# Reading a minibinder's interface with a CdvA-like coiled coil

A lone phenylalanine stood among the leucines, methionines and lysines lining a helical site on the target, an archaeal CdvA-like coiled-coil domain-containing protein. A 69-residue minibinder faced this site with two helices. Every structure and outcome described here came from model predictions, and none was checked by experiment.

Target sequence: MHLTFHSVPSTMSELGIEKVVVELNGFRQRTAMIKEEMSKVSRALNERAQQLNDLVNKSLSQLRDQLGGTTLSGFLALQGRYQSGEMTDQDYNAQKDYYKGEMANMIRKLDESKKLMMIMAQLDSRPPGAAQMPPGQQRPQQSQQ

Starting binder: MTRRQRLILALLRAAINLLRVLAGMIDANPDEDGISYDKLDRAFAPLRRAVRRFRRYDDDDDDDDDDDA

Backbone model:
Amino acid sequence: MHLTFHSVPSTMSELGIEKVVVELNGFRQRTAMIKEEMSKVSRALNERAQQLNDLVNKSLSQLRDQLGGTTLSGFLALQGRYQSGEMTDQDYNAQKDYYKGEMANMIRKLDESKKLMMIMAQLDSRPPGAAQMPPGQQRPQQSQQ
Amino acid sequence: MTRRQRLILALLRAAINLLRVLAGMIDANPDEDGISYDKLDRAFAPLRRAVRRFRRYDDDDDDDDDDDA
């Protein structure tokens, strides 16, 4: 706001054009800087959203891989055959260690997916309270990076 | 957390619990404790319910049909 830096209106009309041009160029530069910072924030938000979506899809894929295989159904069938007396102790013991190892591996992989899902919940609660604000918060903290 | 994320987490928890129950049955002495069908049914029912809820959600093109009551 420099149109009145002398407080003399007549002086302003004699030299004001050059000062208006300087101020307009300053506003133009400031606007371009703000637009660039807003673009940086928008890209960062999109990248974070993509990372969260990838983690969710990985968790779903791991769940489908572990539950959709034959390990769980095979293990249940082994226990059922042994419990009904259709299987000798020798045959049961030979197969039981295999399924026990497979079950431990399935638990480990699903637990990793559970941990990733819980980490996503923490990331979703973003710092400076962004998680409780509706979209379109104009908090300059993020827009300035 | 989104509804999709909560449903997948419920599936993961139910699956892990079922697997731990089954693994515990392997370690138990069959002559002394045997397999508890009640314990197995209690572990399997939450998994079946979580699978049914996720299938209902997944069939709706991930648009949240909030009929999860």

Each mutant was made from, and compared with, the best binder so far, called the baseline.

## 1. p.Ala15Phe + p.Ile35Tyr

This pair was predicted to be harmful and was dropped. Binder Ala15, in helix 1, had rested against target Leu67, and loop residue Ile35 against target Gln79. With both aromatic replacements, the binder could not be placed reliably. Crowding was a possible cause, though neither change was isolated.

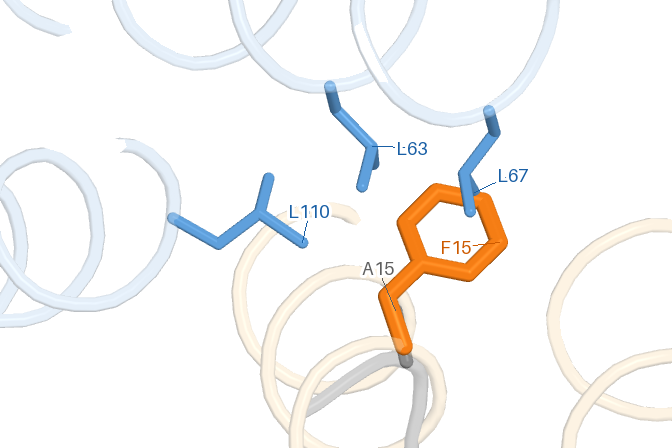
p.Ala15Phe laid onto the earlier pose, with the old side chain gray, the new one orange, and target Leu63, Leu67 and Leu110 blue. In every panel, a dashed line is a polar contact in that particular model; the description keeps to bonds found in a majority of the models.

## 2. p.Asp31Glu + p.Val51Met

Predicted to be advantageous, this mutant became the baseline. Neither loop position 31 nor helix 2 position 51 touched the target consistently, before or after. The binder shifted its placement, but the contacts did not explain the gain.

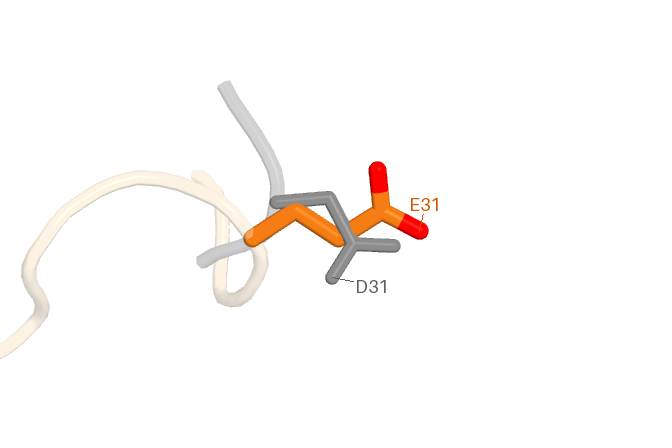
p.Asp31Glu, with no target residue near enough to draw.

## 3. p.Ala23Ile + p.Phe44Met + p.Arg55Asp

These changes were predicted to be helpful, and all were kept. Binder Ala23 had only grazed target Met103, whereas isoleucine lay against target Lys100, Met103 and Ala104. Binder positions 44 and 55 had no stable contact in either design, and Arg4 lost its packing against target Val56. The added hydrophobic surface at position 23 offered a plausible explanation, but the credit belonged to the set.

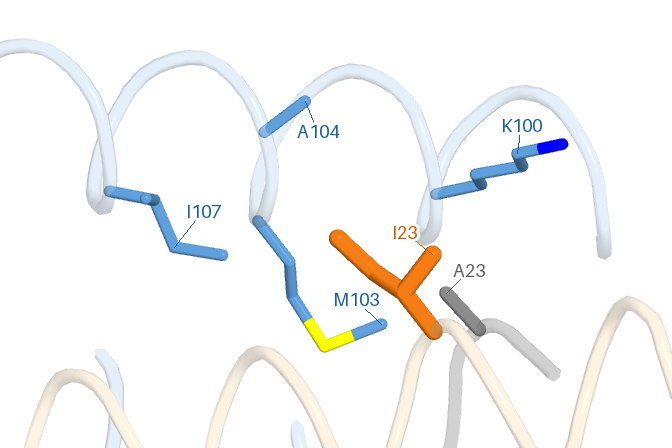
p.Ala23Ile beside target Lys100, Met103, Ala104 and Ile107.

## 4. p.Leu11Val + p.Leu12Phe

The mutant was predicted to be advantageous and replaced the baseline. Binder Leu12 had met target Leu110, Ser113 and Lys114. Phenylalanine kept these partners and added target Val56, Leu60 and Met117, suggesting that its broad ring bridged the two sides of the site. Binder Val11 brushed target Leu60 and Leu63, where leucine had made no lasting contact.

The binder also moved, bringing its Pro30 against target Tyr82 and Tyr92, and its Glu31 near the similarly charged target Asp89. The gain could not be assigned to the ring alone.

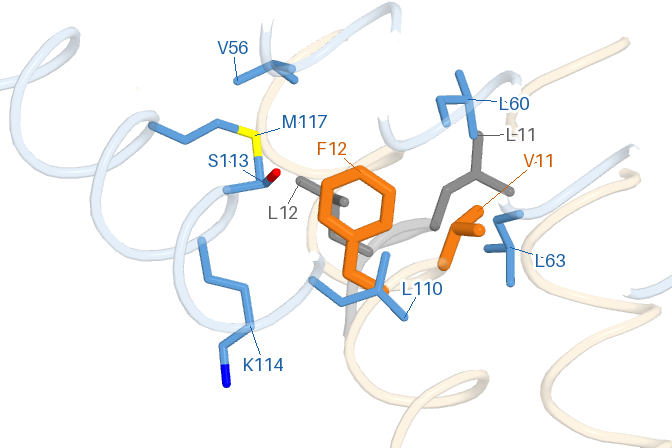
p.Leu11Val + p.Leu12Phe among target Val56, Leu60, Leu63, Leu110 and Met117.

## 5. p.Ala15Ile

This change was predicted to be severely damaging, so alanine stayed. Binder Ala15 had by now settled against target Leu63, while isoleucine met target Leu67 and Leu110 instead. Although hydrophobic like those leucines, the branched side chain probably needed more room than the closely spaced helices allowed.

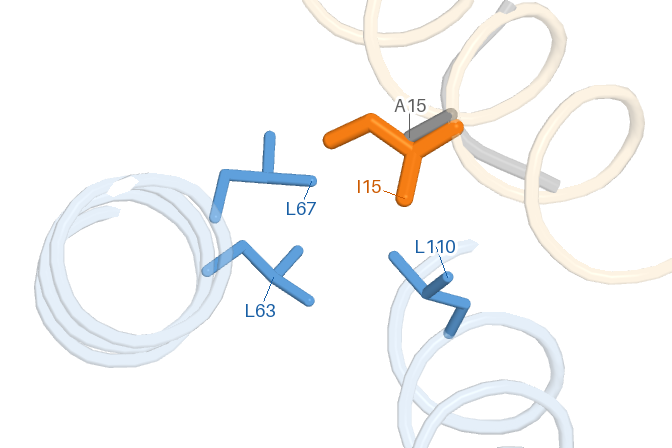
p.Ala15Ile facing target Leu63, Leu67 and Leu110.

## 6. p.Met1Ile + p.Ile26Gln

The pair was predicted to be very harmful and was discarded. Binder position 1 touched target Ala121 either way. Binder Gln26 retained isoleucine's contacts with target Phe75, Lys96 and Lys100 and added a hydrogen bond to the Lys96 backbone. In the binder's loop, Ile35 left target Gln79 and Glu31 moved away from target Asp89. The new bond may not have repaid the cost of burying a polar amide beside an aromatic ring, although this change was not tested alone.

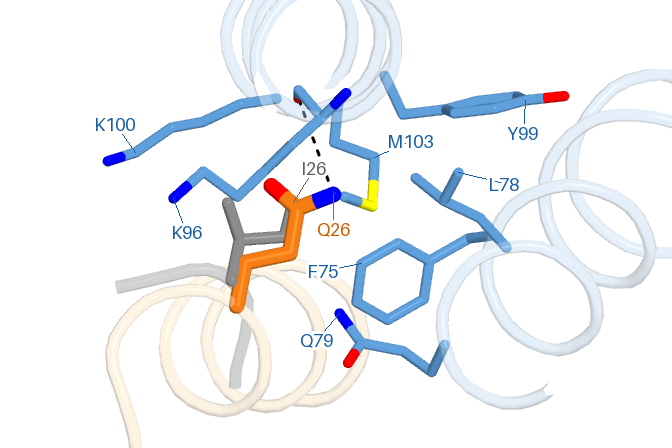
p.Ile26Gln near target Phe75, Lys96, Tyr99 and Lys100.

## 7. p.Ile16Lys

Lysine was predicted to be tolerated, leaving the baseline in place. Binder Ile16 had leaned on target Leu110; lysine lay along target Ile107 and formed a salt bridge with target Asp111. Nearby, binder Val11 gained target Leu60, while binder Phe12 lost target Lys114. The charge pair and lysine's long aliphatic stem apparently made up for the lost packing.

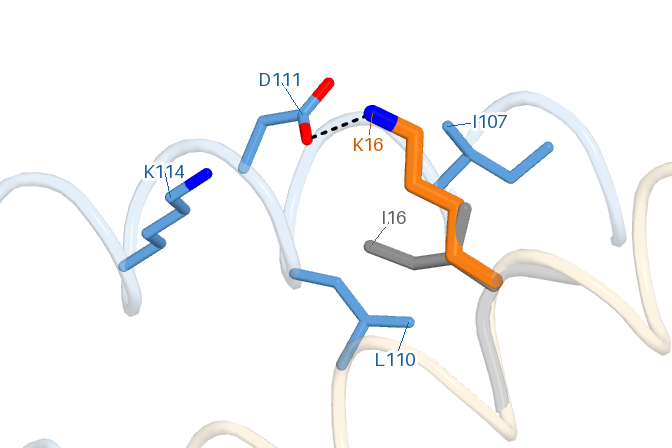
p.Ile16Lys with target Ile107, Leu110, Asp111 and Lys114.

## 8. p.Arg4Gln + p.Phe54Pro

Predicted to be highly damaging, this mutant was set aside. Binder Arg4 had hydrogen-bonded to target Asn57, and binder Phe54 had covered target Leu60. Neither replacement held a contact. Binder Phe12 also lost target Leu60, and a salt bridge that binder Asp55 had acquired with target Arg64 disappeared. Proline lacks a backbone amide hydrogen and may have distorted helix 2, compounding the direct losses.

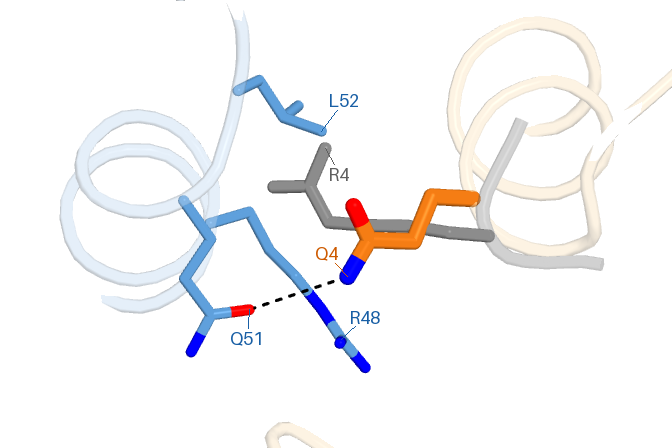
p.Arg4Gln, with the old binder laid onto the new pose, near target Arg48, Gln51 and Leu52.

## 9. p.Leu19Val + p.Leu40Phe

Together these were predicted to be strongly harmful, and both leucines remained. Binder Val19 still reached target Met103, Met106 and Ile107, while binder position 40 switched from target Leu76 to Leu72. Binder Ala15 gained target Leu110, and binder Ile23 lost target Lys100. Valine's weaker helix preference or phenylalanine's bulk could have mattered, but the contacts left the size of the loss unexplained.

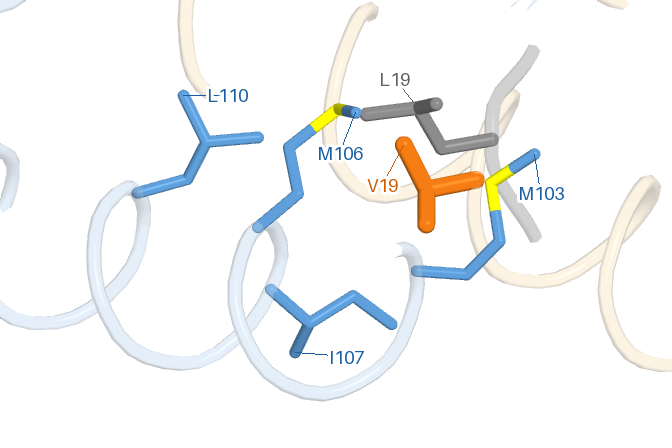
p.Leu19Val opposite target Met103, Met106, Ile107 and Leu110.

## 10. p.Phe12Asp + p.Arg13Thr + p.Met44Glu

This combination was predicted to be severely damaging and was rejected. Binder Asp12 hydrogen-bonded to target Ser113 and touched target Lys114, but gave up the ring's contacts with target Val56, Leu60, Leu110 and Met117. Binder Thr13 replaced a like-charge approach to target Lys114 with a hydrogen bond, and binder Glu44 scarcely reached target Leu72, where methionine had packed. Putting carboxylates into hydrophobic surroundings likely outweighed the new bonds.

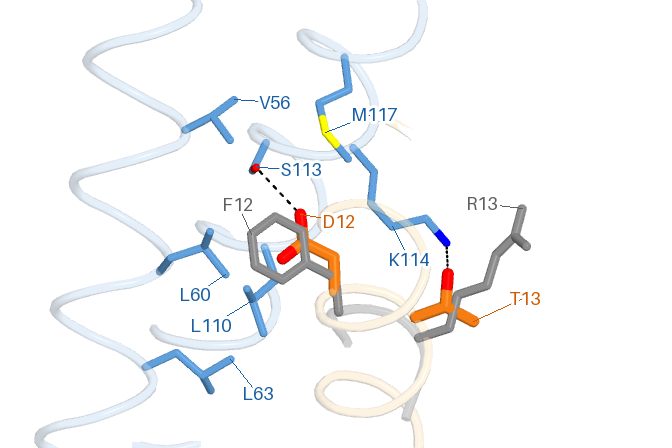
p.Phe12Asp + p.Arg13Thr amid target Leu60, Leu110, Ser113, Lys114 and Met117.

## 11. p.Arg4Gln

On its own, this change was predicted to be harmful, and arginine was retained. The hydrogen bond to target Asn57 vanished again, perhaps because glutamine was too short, and binder Pro30 lost target Tyr82. The penalty was smaller than in mutant 8, implying that p.Phe54Pro had added damage there.

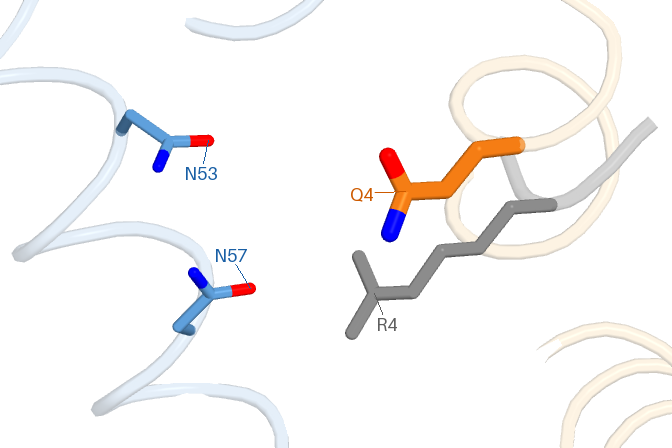
p.Arg4Gln alongside target Asn53 and Asn57.

## 12. p.Ile35Ala + p.Leu40Glu

The pair was predicted to be harmless but was not adopted. Binder Ile35 had touched target Leu76 and Gln79, and binder Leu40 had shared that leucine. These contacts disappeared, as did those of binder Pro30 with target Tyr82 and Tyr92. This edge of the interface therefore seemed to contribute little.

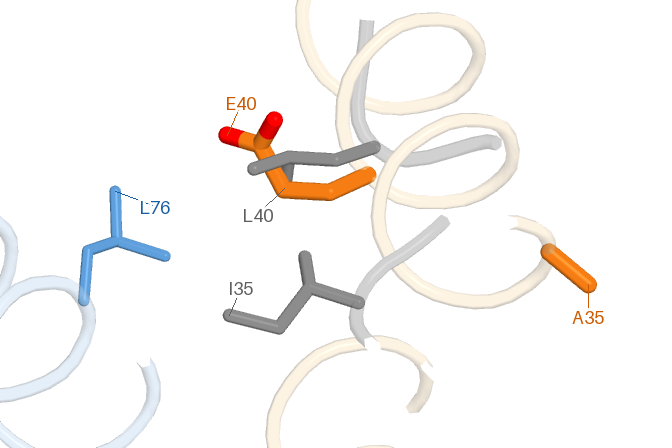
p.Ile35Ala + p.Leu40Glu near target Leu76, with the old binder laid onto the new pose.

## 13. p.Val11Ala + p.Arg13Asn + p.Leu19Glu

The baseline stood, as this trio was predicted to be neutral. Binder Ala11 kept only a light touch on target Leu63, binder Asn13 hydrogen-bonded to target Lys114, and binder Met51 gained target Leu60. Binder Glu19 preserved leucine's contacts with target Met103, Met106 and Ile107 while hydrogen-bonding to target Gln66. Its methylene groups may have supplied the packing while its charged tip found a polar partner.

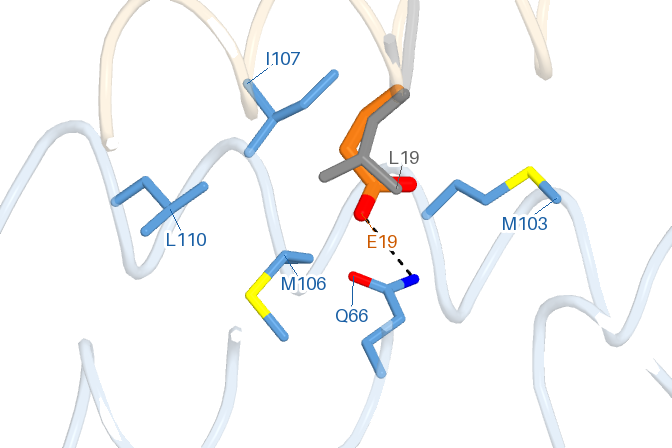
p.Leu19Glu with target Gln66, Met103, Met106 and Ile107.

## 14. p.Arg20Lys + p.Glu31Ala + p.Gly34Ala

These changes were predicted to be tolerated, and none was carried forward. Binder Lys20 skimmed target Ile107 just as arginine had. In the binder's loop, Ala31 removed the negative charge near target Asp89, and Ala34 lost glycine's faint contact with target Gln83. Such marginal interactions apparently counted for little.

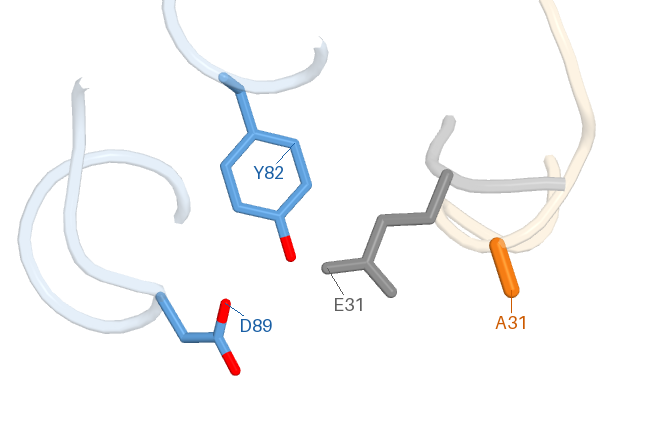
p.Glu31Ala near target Tyr82 and Asp89.

## 15. p.Leu47His

Histidine was predicted to be helpful and entered the baseline. Binder Leu47 had hardly reached target Leu67 from helix 2, whereas histidine settled against both target Leu63 and Leu67. Binder Leu19 also gained target Leu67, though binder Phe12 lost target Lys114. This single change earned the credit, probably because its flat ring fitted the leucine surface better despite being more polar.

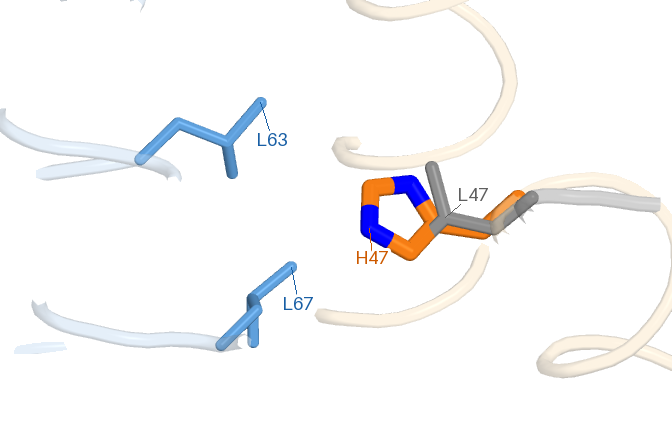
p.Leu47His next to target Leu63 and Leu67.

## 16. p.Arg53Lys

The swap was predicted to be harmless, and the baseline kept arginine. Neither side chain engaged the target from this helix 2 position, and the positive charge was conserved.

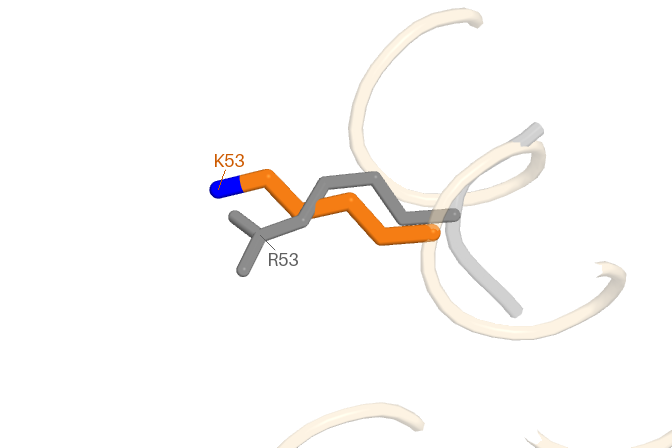
p.Arg53Lys, with no target residue within drawing range.

## 17. p.Ala15Gly

Glycine was predicted to be tolerated but did not displace alanine. Packing against target Leu63 gave way to glancing contacts with target Leu63 and Leu67. Binder Val11 gained target Leu60, and binder Phe12 traded target Leu63 for Lys114. Read alongside mutant 5, this suggested that position 15 accepted shrinking more readily than enlargement.

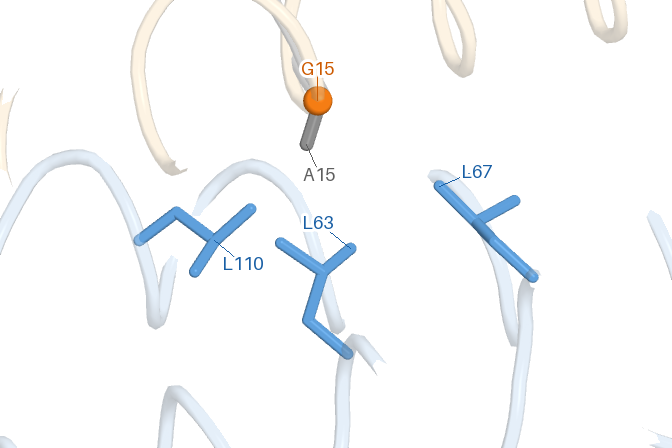
p.Ala15Gly opposite target Leu63, Leu67 and Leu110.

## 18. p.Leu22Gly + p.Asn29Gly

Predicted to be harmless, this pair left the baseline unchanged. Binder Leu22 had contacted target Leu72, Phe75 and Met103, while glycine merely grazed the methionine. Binder position 29 stayed clear of the target. Binder Met25 and Tyr37 picked up target Leu76, although binder Met44 lost target Leu72. This repacking may have compensated for the missing leucine.

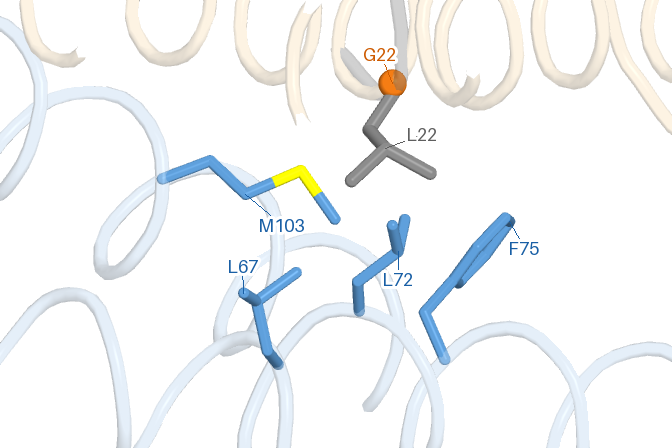
p.Leu22Gly among target Leu67, Leu72, Phe75 and Met103.

## 19. p.Arg13Glu + p.Ala15Gly

The mutant was predicted to be neutral and was not kept. Binder Glu13 lay against target Lys114, removing the like-charge pairing, while binder Gly15 only brushed target Leu63, Leu67 and Leu110. Binder Val11 and Met51 gained target Leu60, binder Phe12 regained target Lys114, and binder Ile16 lost target Asp111. Since glycine alone had been tolerated, reversing the charge appeared to add little.

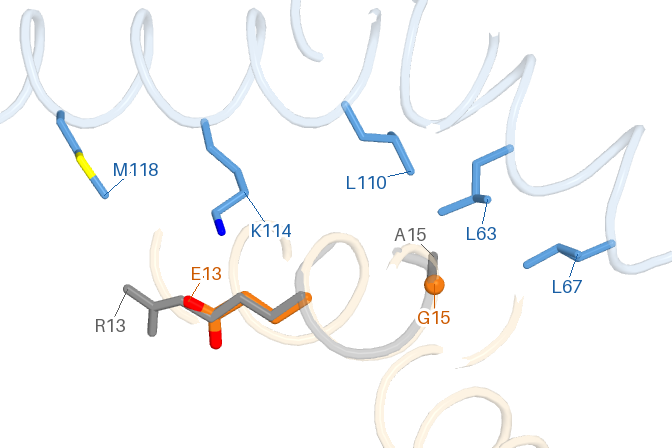
p.Arg13Glu + p.Ala15Gly with target Leu63, Leu67, Leu110, Lys114 and Met118.

## The resulting binder

Mutant 15 was the best design overall, predicted to be highly advantageous relative to the start, with a confidently modelled interface. It carried p.Leu11Val + p.Leu12Phe + p.Ala23Ile + p.Asp31Glu + p.Phe44Met + p.Leu47His + p.Val51Met + p.Arg55Asp.

Final sequence: MTRRQRLILAVFRAAINLLRVLIGMIDANPEEDGISYDKLDRAMAPHRRAMRRFDRYDDDDDDDDDDDA

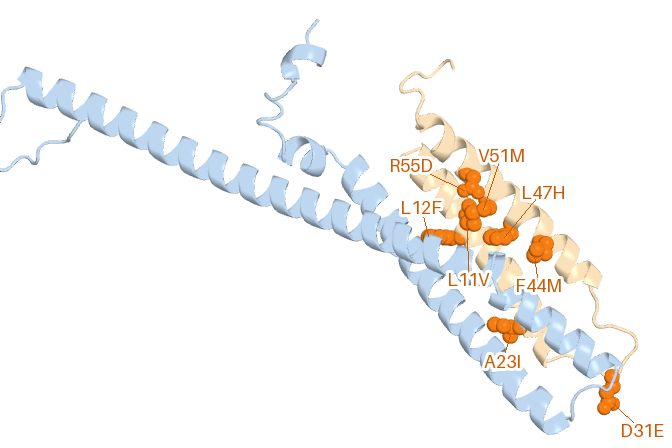
The final complex, with the target pale blue, the binder pale orange, and side chains differing from the start as orange spheres.

## What this target wanted

The predictions favored a largely hydrophobic face on binder helix 1: an aromatic ring at position 12 spanning target Leu60 and Leu110, a small residue at 15, leucine at 19, and isoleucines at 23 and 26 near target Met103 and Phe75. They also favored binder Arg4 reaching target Asn57 and, from helix 2, binder His47 against target Leu63 and Leu67. Single changes supported the choices at 4, 15 and 47, while the rest were inferred from combinations.

Charge was accepted at binder positions 16 and 19, where it found a polar partner, and the loop and position 22 tolerated smaller side chains. Mutants that relieved like charges at 13 or 31 brought no net gain. The predictions argued against bulk at 15 and glutamine at 4. With less certainty about the individual causes, they also disfavored acids at 12 and 44, glutamine at 26, valine at 19 paired with phenylalanine at 40, and proline at 54.